The target, the protein component of ribonuclease P from an unclassified member of the Nitrosomonadales: MLREDGFDHVVHAENIADKYFKIFFVRNGRKNARLGIIAGKRTLPGAVQRNRVKRAIREAFRQHRIKAQQIDLVVMVRCADSTAAKSEELKTLFSRVEDRCANL

The starting binder, a nanobody: QVQLVESGGGLVQAGGSLRLSCAASESLSNLREMGWFRQAPGPEREFVATINLRNGVLYYRNSVKGRFTISRDNAKNTVYLQMNNMKPEDTAVYYCAARRPSPSLEGLLYKYWGQGTQVTVSS

The site combined a helical stretch of the target, bearing acidic Glu4, Asp5 and Asp8 alongside Phe7, Val11 and His12, with strand residues including hydrophobic Ile38 and Met76. Numbering here is sequential along each chain and follows no antibody scheme. All structures and effects on binding came from a prediction model, and none was measured in a laboratory.

The first candidate, p.Leu109Trp in CDR3, underperformed the starting design in silico. Binder Leu109 had rested against target Ile38 and Met76, whereas tryptophan kept only Met76. Binder Leu105 also lost target Glu4, and binder Glu106 lost target Gly40 and Lys41, suggesting that the bulky ring displaced the loop.

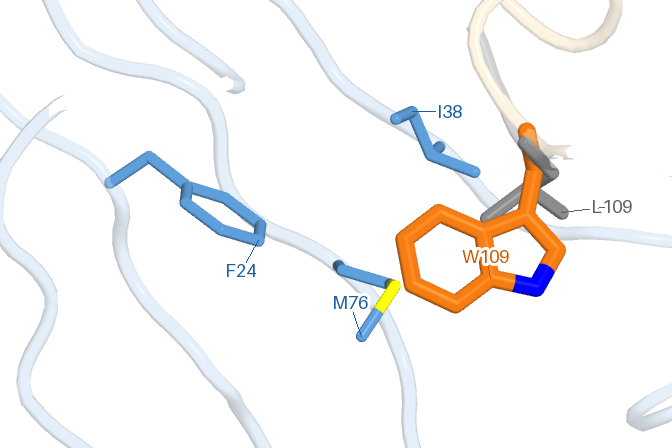
Binder p.Leu109Trp, with the old side chain gray, the new one orange, and target Phe24, Ile38 and Met76 blue. These views use one predicted model apiece and draw its polar contacts as dashes; a bond that most other predictions lack is treated as absent in the text.

Pairing p.Tyr59Thr in CDR2 with p.Ser104Arg in CDR3 gave a candidate that greatly underperformed in silico. Binder Tyr59 had covered target His9 and His12, while Ser104 only grazed target Glu4. The variant could not be placed reliably, so loss of the aromatic cover was only one possible cause.

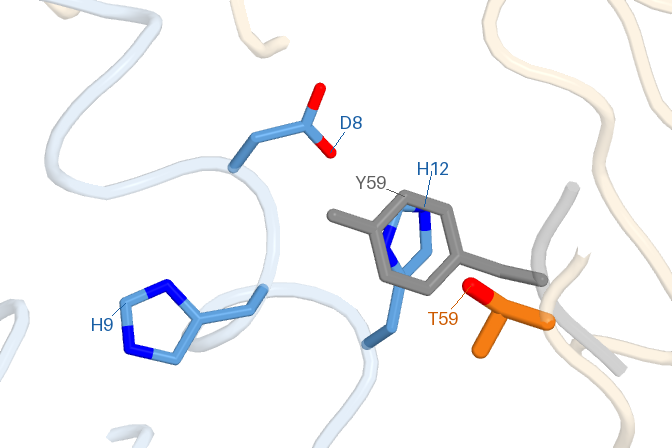
Binder p.Tyr59Thr beside target Asp8, His9 and His12.

With p.Pro103Lys in CDR3, the design roughly matched the running best in silico, and the substitution was not kept. Proline had brushed target Leu2 and Arg3, and lysine brushed only Arg3, consistent with a peripheral position.

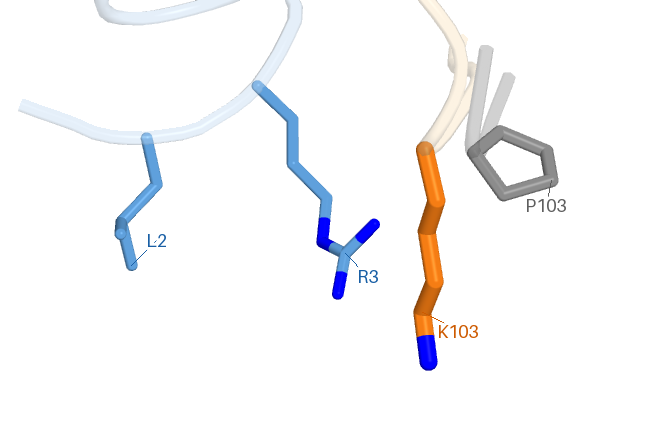
Binder p.Pro103Lys near target Leu2 and Arg3.

The CDR3 substitutions p.Leu109Tyr and p.Tyr110Leu together underperformed by a wide margin in silico. Binder Leu109 had met target Ile38 and Met76, and Tyr110 had lightly touched target His12. No dependable complex emerged to show what their replacements did.

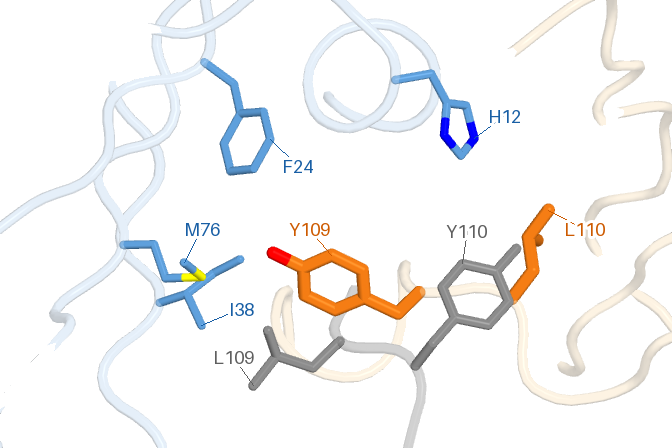
Binder p.Leu109Tyr and p.Tyr110Leu with target His12, Phe24, Ile38 and Met76.

A candidate carrying p.Arg99Pro and p.Leu105Tyr, both in CDR3, underperformed severely in silico, and its placement was uncertain. Binder Arg99 had formed salt bridges with target Glu4 and Asp8, which proline cannot make. Binder Leu105 had nestled among target Arg3, Glu4, Phe7 and Gly36, so either change could have been responsible.

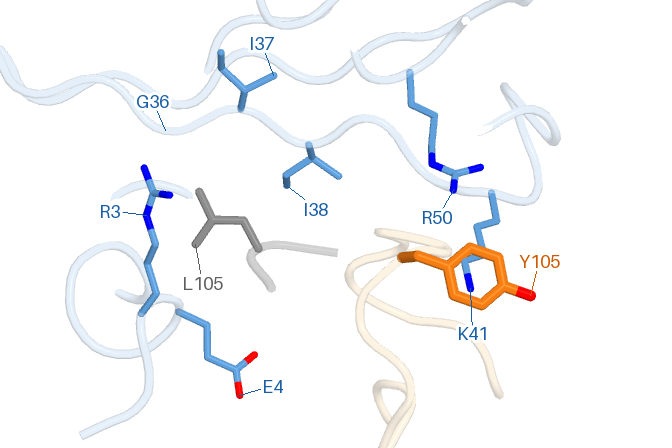
Binder p.Leu105Tyr, overlaid on the earlier pose, near target Arg3, Glu4, Gly36 and Ile38.

Combining p.Ser102Tyr with p.Leu105Glu in CDR3 also underperformed heavily in silico. Binder Ser102 had made a backbone hydrogen bond with target Glu4, and Leu105 had lain against target Phe7. Burying a charge there would plausibly be costly, but there was no trustworthy structure, and the tyrosine may have contributed.

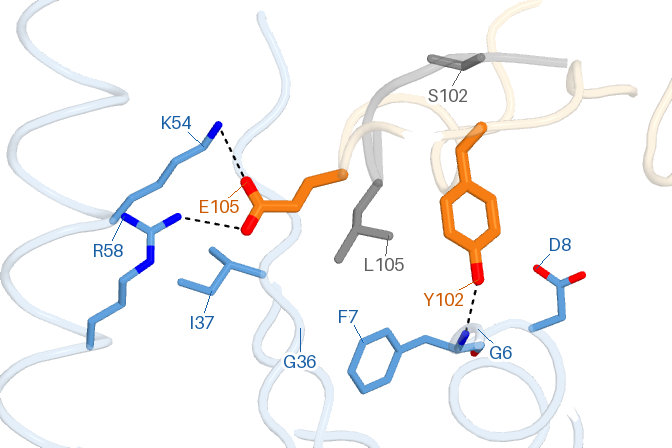
Binder p.Leu105Glu and p.Ser102Tyr with target residues including Phe7, Asp8, Gly36 and Lys54.

Next, p.Tyr59Leu with p.Tyr110Leu greatly underperformed the running best in silico. Both binder tyrosines had bordered target His12, Tyr59 closely and Tyr110 faintly. Leucine lacks a flat ring to lay against histidine, which might explain why no convincing arrangement was found.

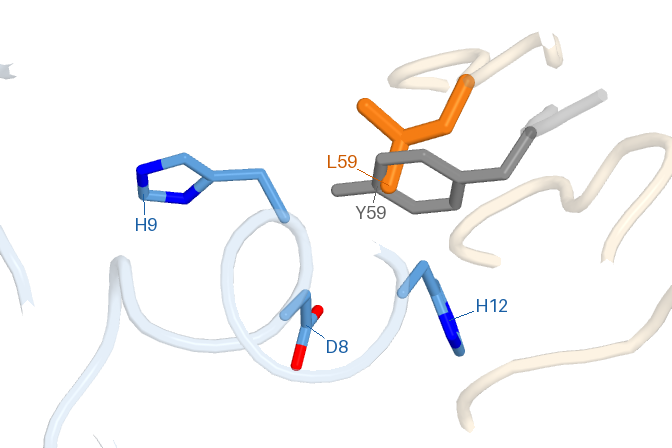
Binder p.Tyr59Leu alongside target Asp8, His9 and His12.

The pair p.Tyr59Phe and p.Arg99Leu underperformed sharply in silico and yielded no reliable complex. Phenylalanine preserved the ring that had faced target His9 and His12, but leucine removed the charge that had paired with target Glu4 and Asp8. Chemistry cast more suspicion on the lost arginine, though neither change was isolated.

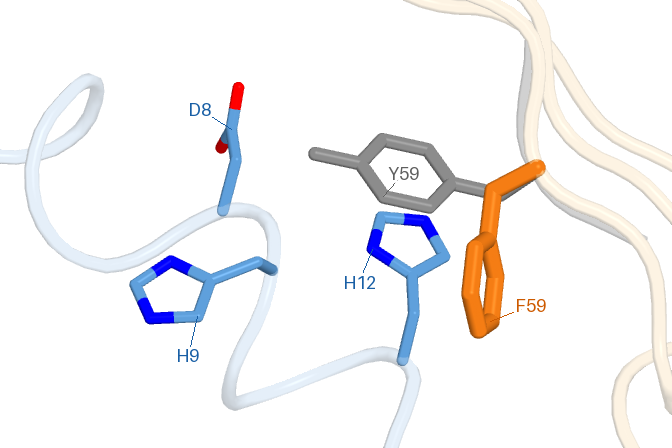
Binder p.Tyr59Phe, superimposed on the earlier pose, with target Asp8, His9 and His12.

On its own, p.Leu109Tyr underperformed in silico. Leucine's fit against target Ile38 and Met76 gave way to an uncertain placement. Like tryptophan, tyrosine was probably too large here. The setback was smaller than when p.Tyr110Leu accompanied it, suggesting that leucine at binder position 110 had added its own cost.

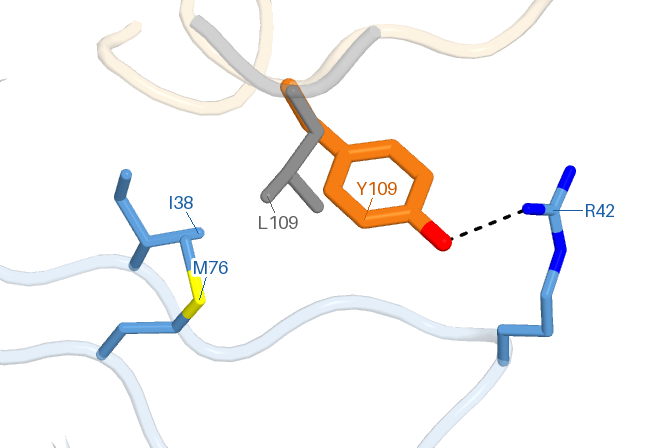
Binder p.Leu109Tyr near target Ile38, Arg42 and Met76.

The candidate with p.Leu53Phe in CDR2 and p.Tyr110Phe outperformed the starting design in silico and became the running best. Neither phenylalanine touched the target steadily, and the faint contact of binder position 110 with target His12 faded. Elsewhere, binder Asn52 gained a hydrogen bond to target Asp8, Tyr59 settled against that same aspartate, and Arg54 met target Asp5, while binder Glu106 released target Gly40 and Lys41. The benefit may have come indirectly, through a reseated CDR2, and could not be assigned to either substitution.

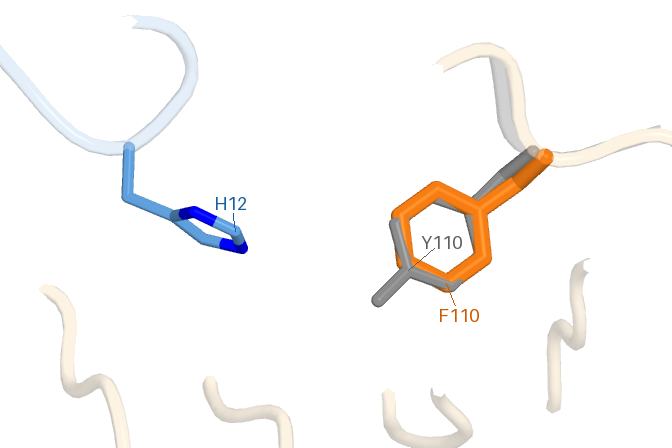
Binder p.Tyr110Phe and target His12.

Adding p.Asn55Ser in CDR2 and p.Ser104Asp produced a design that outperformed this running best in silico, and both were carried forward. Binder position 55 still had no steady contact, and position 104 still only skimmed target Glu4. Binder Glu106 gained packing against target Ile38, while Arg54 and Leu105 lost theirs against target Asp5 and Ile37, respectively. These shifts did not clearly explain the gain.

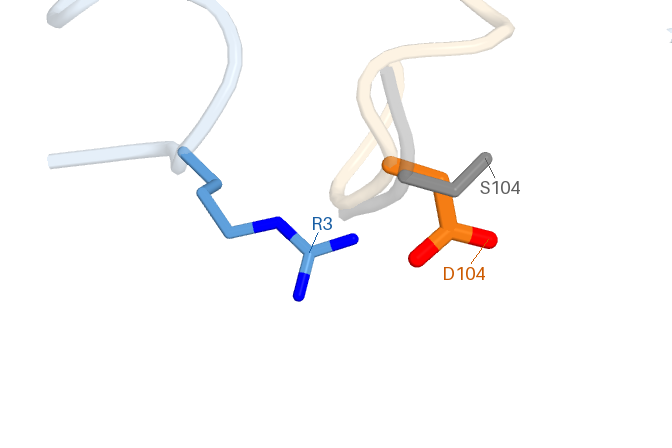
Binder p.Ser104Asp and target Arg3.

The single CDR3 substitution p.Leu108Phe outperformed the running best in silico and was retained. Leucine had sat among target Glu4, Phe7, Val11 and Ile38, and phenylalanine kept these neighbours while reaching Asp8. The larger ring probably filled the space between helix and strand more completely. Binder Arg54 also picked up target Leu2, although Arg32 lost its salt bridge to target Asp5 and Ser102 its backbone hydrogen bond to target Glu4.

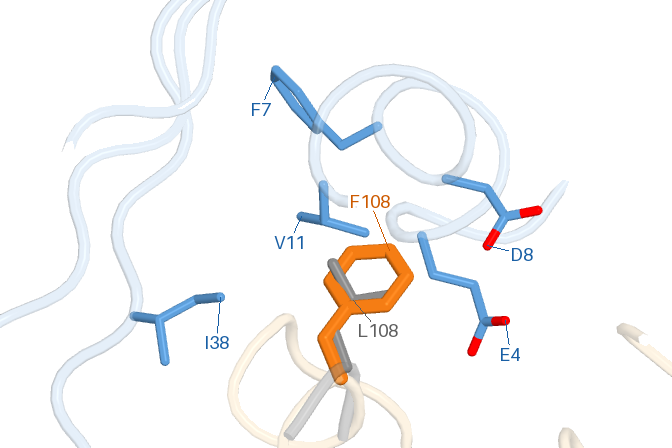
Binder p.Leu108Phe among target Glu4, Phe7, Asp8, Val11 and Ile38.

Built on that design, p.Leu105Tyr with p.Phe108Met underperformed by a large margin in silico. Tyrosine kept leucine's contacts with target Arg3, Phe7 and Gly36 and added Glu4 and Ile37, but methionine lost Ile38. Binder Glu106 also gave up target Ile38 and its hydrogen bond to the target Ala39 backbone. Extra contacts apparently failed to compensate for a looser fit around Ile38.

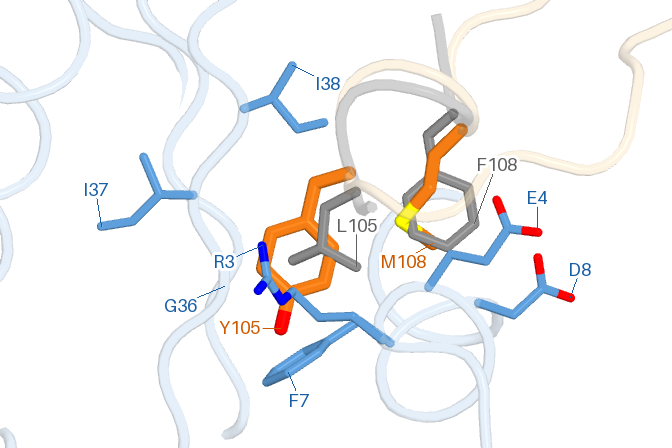
Binder p.Leu105Tyr and p.Phe108Met with target residues including Arg3, Phe7, Ile37 and Ile38.

When p.Arg54Lys in CDR2 accompanied p.Phe108Tyr, the candidate greatly underperformed in silico. The lysine preserved arginine's salt bridge to target Asp5 but lost target Leu2. Tyrosine retained phenylalanine's neighbours and added hydrogen bonds to the target backbone at Glu4, Phe7 and Asp8. Those bonds may not have repaid the cost of stripping water from a hydroxyl, though the lysine could also have mattered.

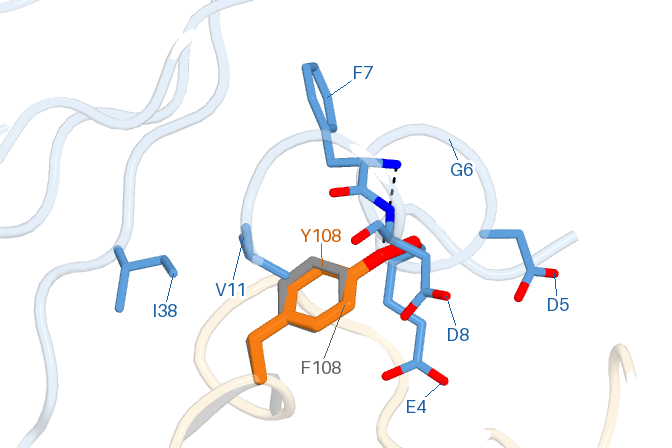
Binder p.Phe108Tyr beside target Glu4 through Asp8, Val11 and Ile38.

In CDR1, p.Glu33Ile alone underperformed severely in silico, leaving the binder without a credible placement. Binder Glu33 had hydrogen-bonded to target His12 while sitting near the like charge of target Asp8. Isoleucine could neither repel nor bond, so the polar contact seemed to matter more than the repulsion.

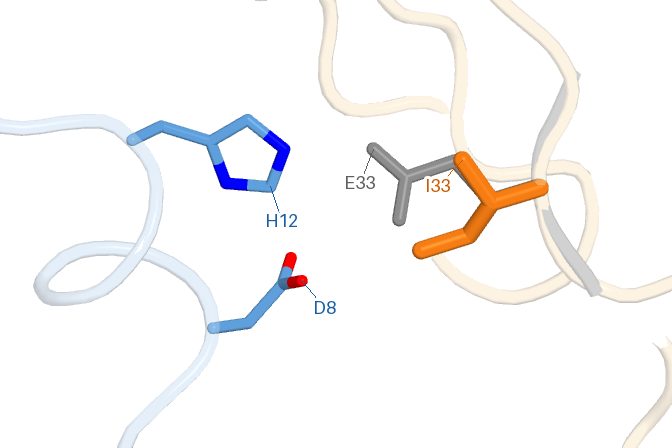
Binder p.Glu33Ile, laid over the earlier pose, with target Asp8 and His12.

The CDR3 charge reversal p.Glu106Arg underperformed heavily in silico. Glutamate had lain against target Ile38 and Ala39, hydrogen-bonded to the Ala39 backbone and formed a salt bridge with target Lys54. Arginine would presumably repel that lysine, although the prediction was too uncertain to show it.

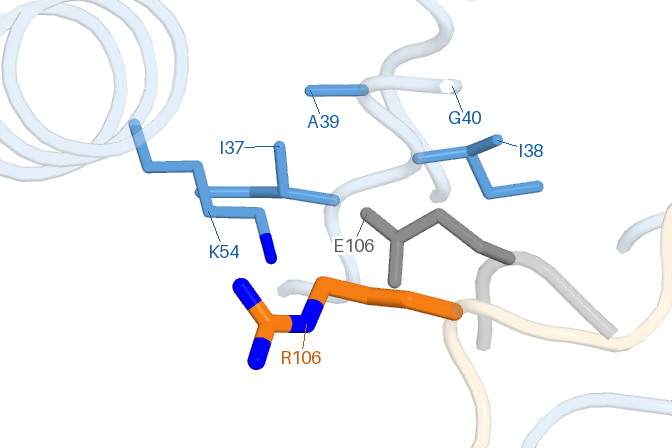
Binder p.Glu106Arg, overlaid on the earlier pose, near target Ile37 through Gly40 and Lys54.

Together, p.Arg32Phe in CDR1 and p.Leu109Trp greatly underperformed in silico and gave no dependable structure. Binder Arg32 had formed a salt bridge with target Glu4, and Leu109 had leaned on target Ile38. Tryptophan had already fared poorly alone, and removing the charge may have compounded the problem.

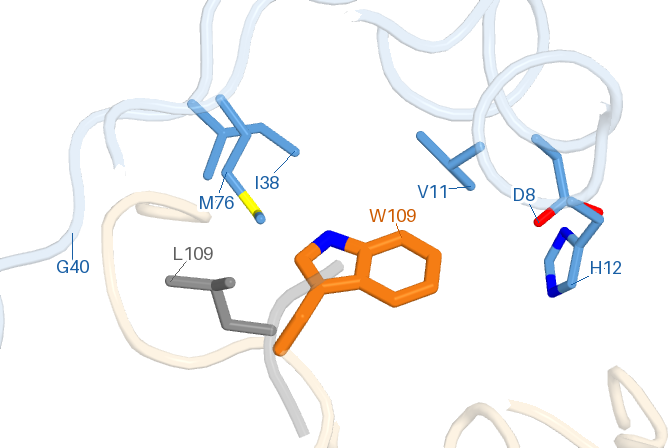
Binder p.Leu109Trp, superimposed on the earlier pose, with target residues including Val11, Ile38 and Met76.

A candidate joining p.Arg99Asn to p.Leu109Val underperformed sharply in silico. Asparagine lost the salt bridges to target Glu4 and Asp8, and the shorter valine scarcely reached target Ile38. Binder Glu106 also lost its packing and its salt bridge to target Lys54. A new bridge from binder Arg32 to target Asp8 was apparently insufficient compensation.

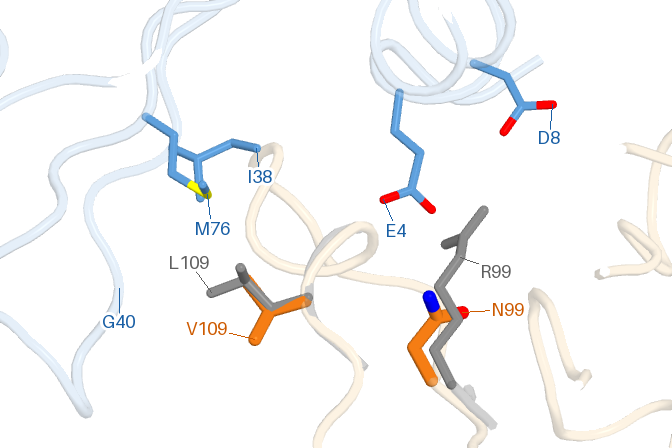
Binder p.Leu109Val and p.Arg99Asn with target Glu4, Asp8, Ile38, Gly40 and Met76.

With p.Thr50Asn in CDR2, the design underperformed by a wide margin in silico. Threonine had hydrogen-bonded to target His12, whereas the variant could not be positioned with confidence. Asparagine can also form hydrogen bonds, so side-chain shape and reach probably mattered as well as polarity.

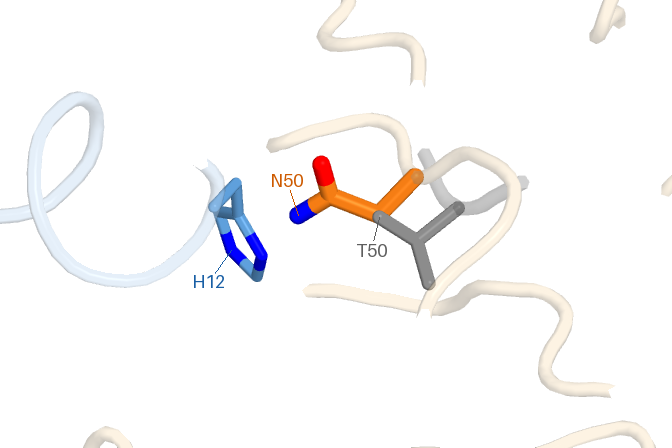
Binder p.Thr50Asn next to target His12.

The overall best design carried p.Leu53Phe, p.Asn55Ser, p.Ser104Asp, p.Leu108Phe and p.Tyr110Phe. It far outperformed the start in silico, with a confidently predicted interface.

Its sequence: QVQLVESGGGLVQAGGSLRLSCAASESLSNLREMGWFRQAPGPEREFVATINFRSGVLYYRNSVKGRFTISRDNAKNTVYLQMNNMKPEDTAVYYCAARRPSPDLEGFLFKYWGQGTQVTVSS

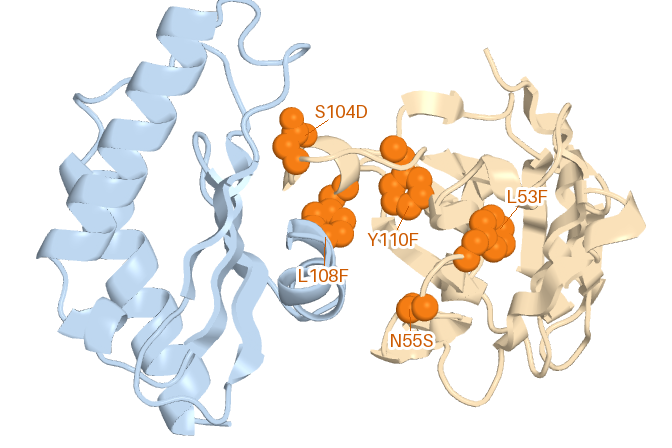
The final complex, with the target pale blue, the binder pale orange and side chains that differ from the start as orange spheres.

The predictions favored a closely fitted hydrophobic CDR3, with binder Phe108 among target Phe7, Val11 and Ile38, flanked by Leu105 and Leu109. Of the retained substitutions, only p.Leu108Phe was shown to help by itself. Around this core they favored complementary charges: binder Arg32, Arg54 and Arg99 facing target Glu4, Asp5 and Asp8, and binder Glu106 facing target Lys54. Target His12 was best served by hydrogen bonds from binder Glu33 and Thr50, with aromatic cover from Phe47 and Tyr59.

The predictions disfavored large aromatics at binder position 109, a positive charge at 106, isoleucine at 33 and asparagine at 50. On the weaker evidence of paired substitutions, they also argued against replacing binder Arg99, Tyr59 or Leu105, losing the ring at 110, or putting tyrosine or methionine at 108.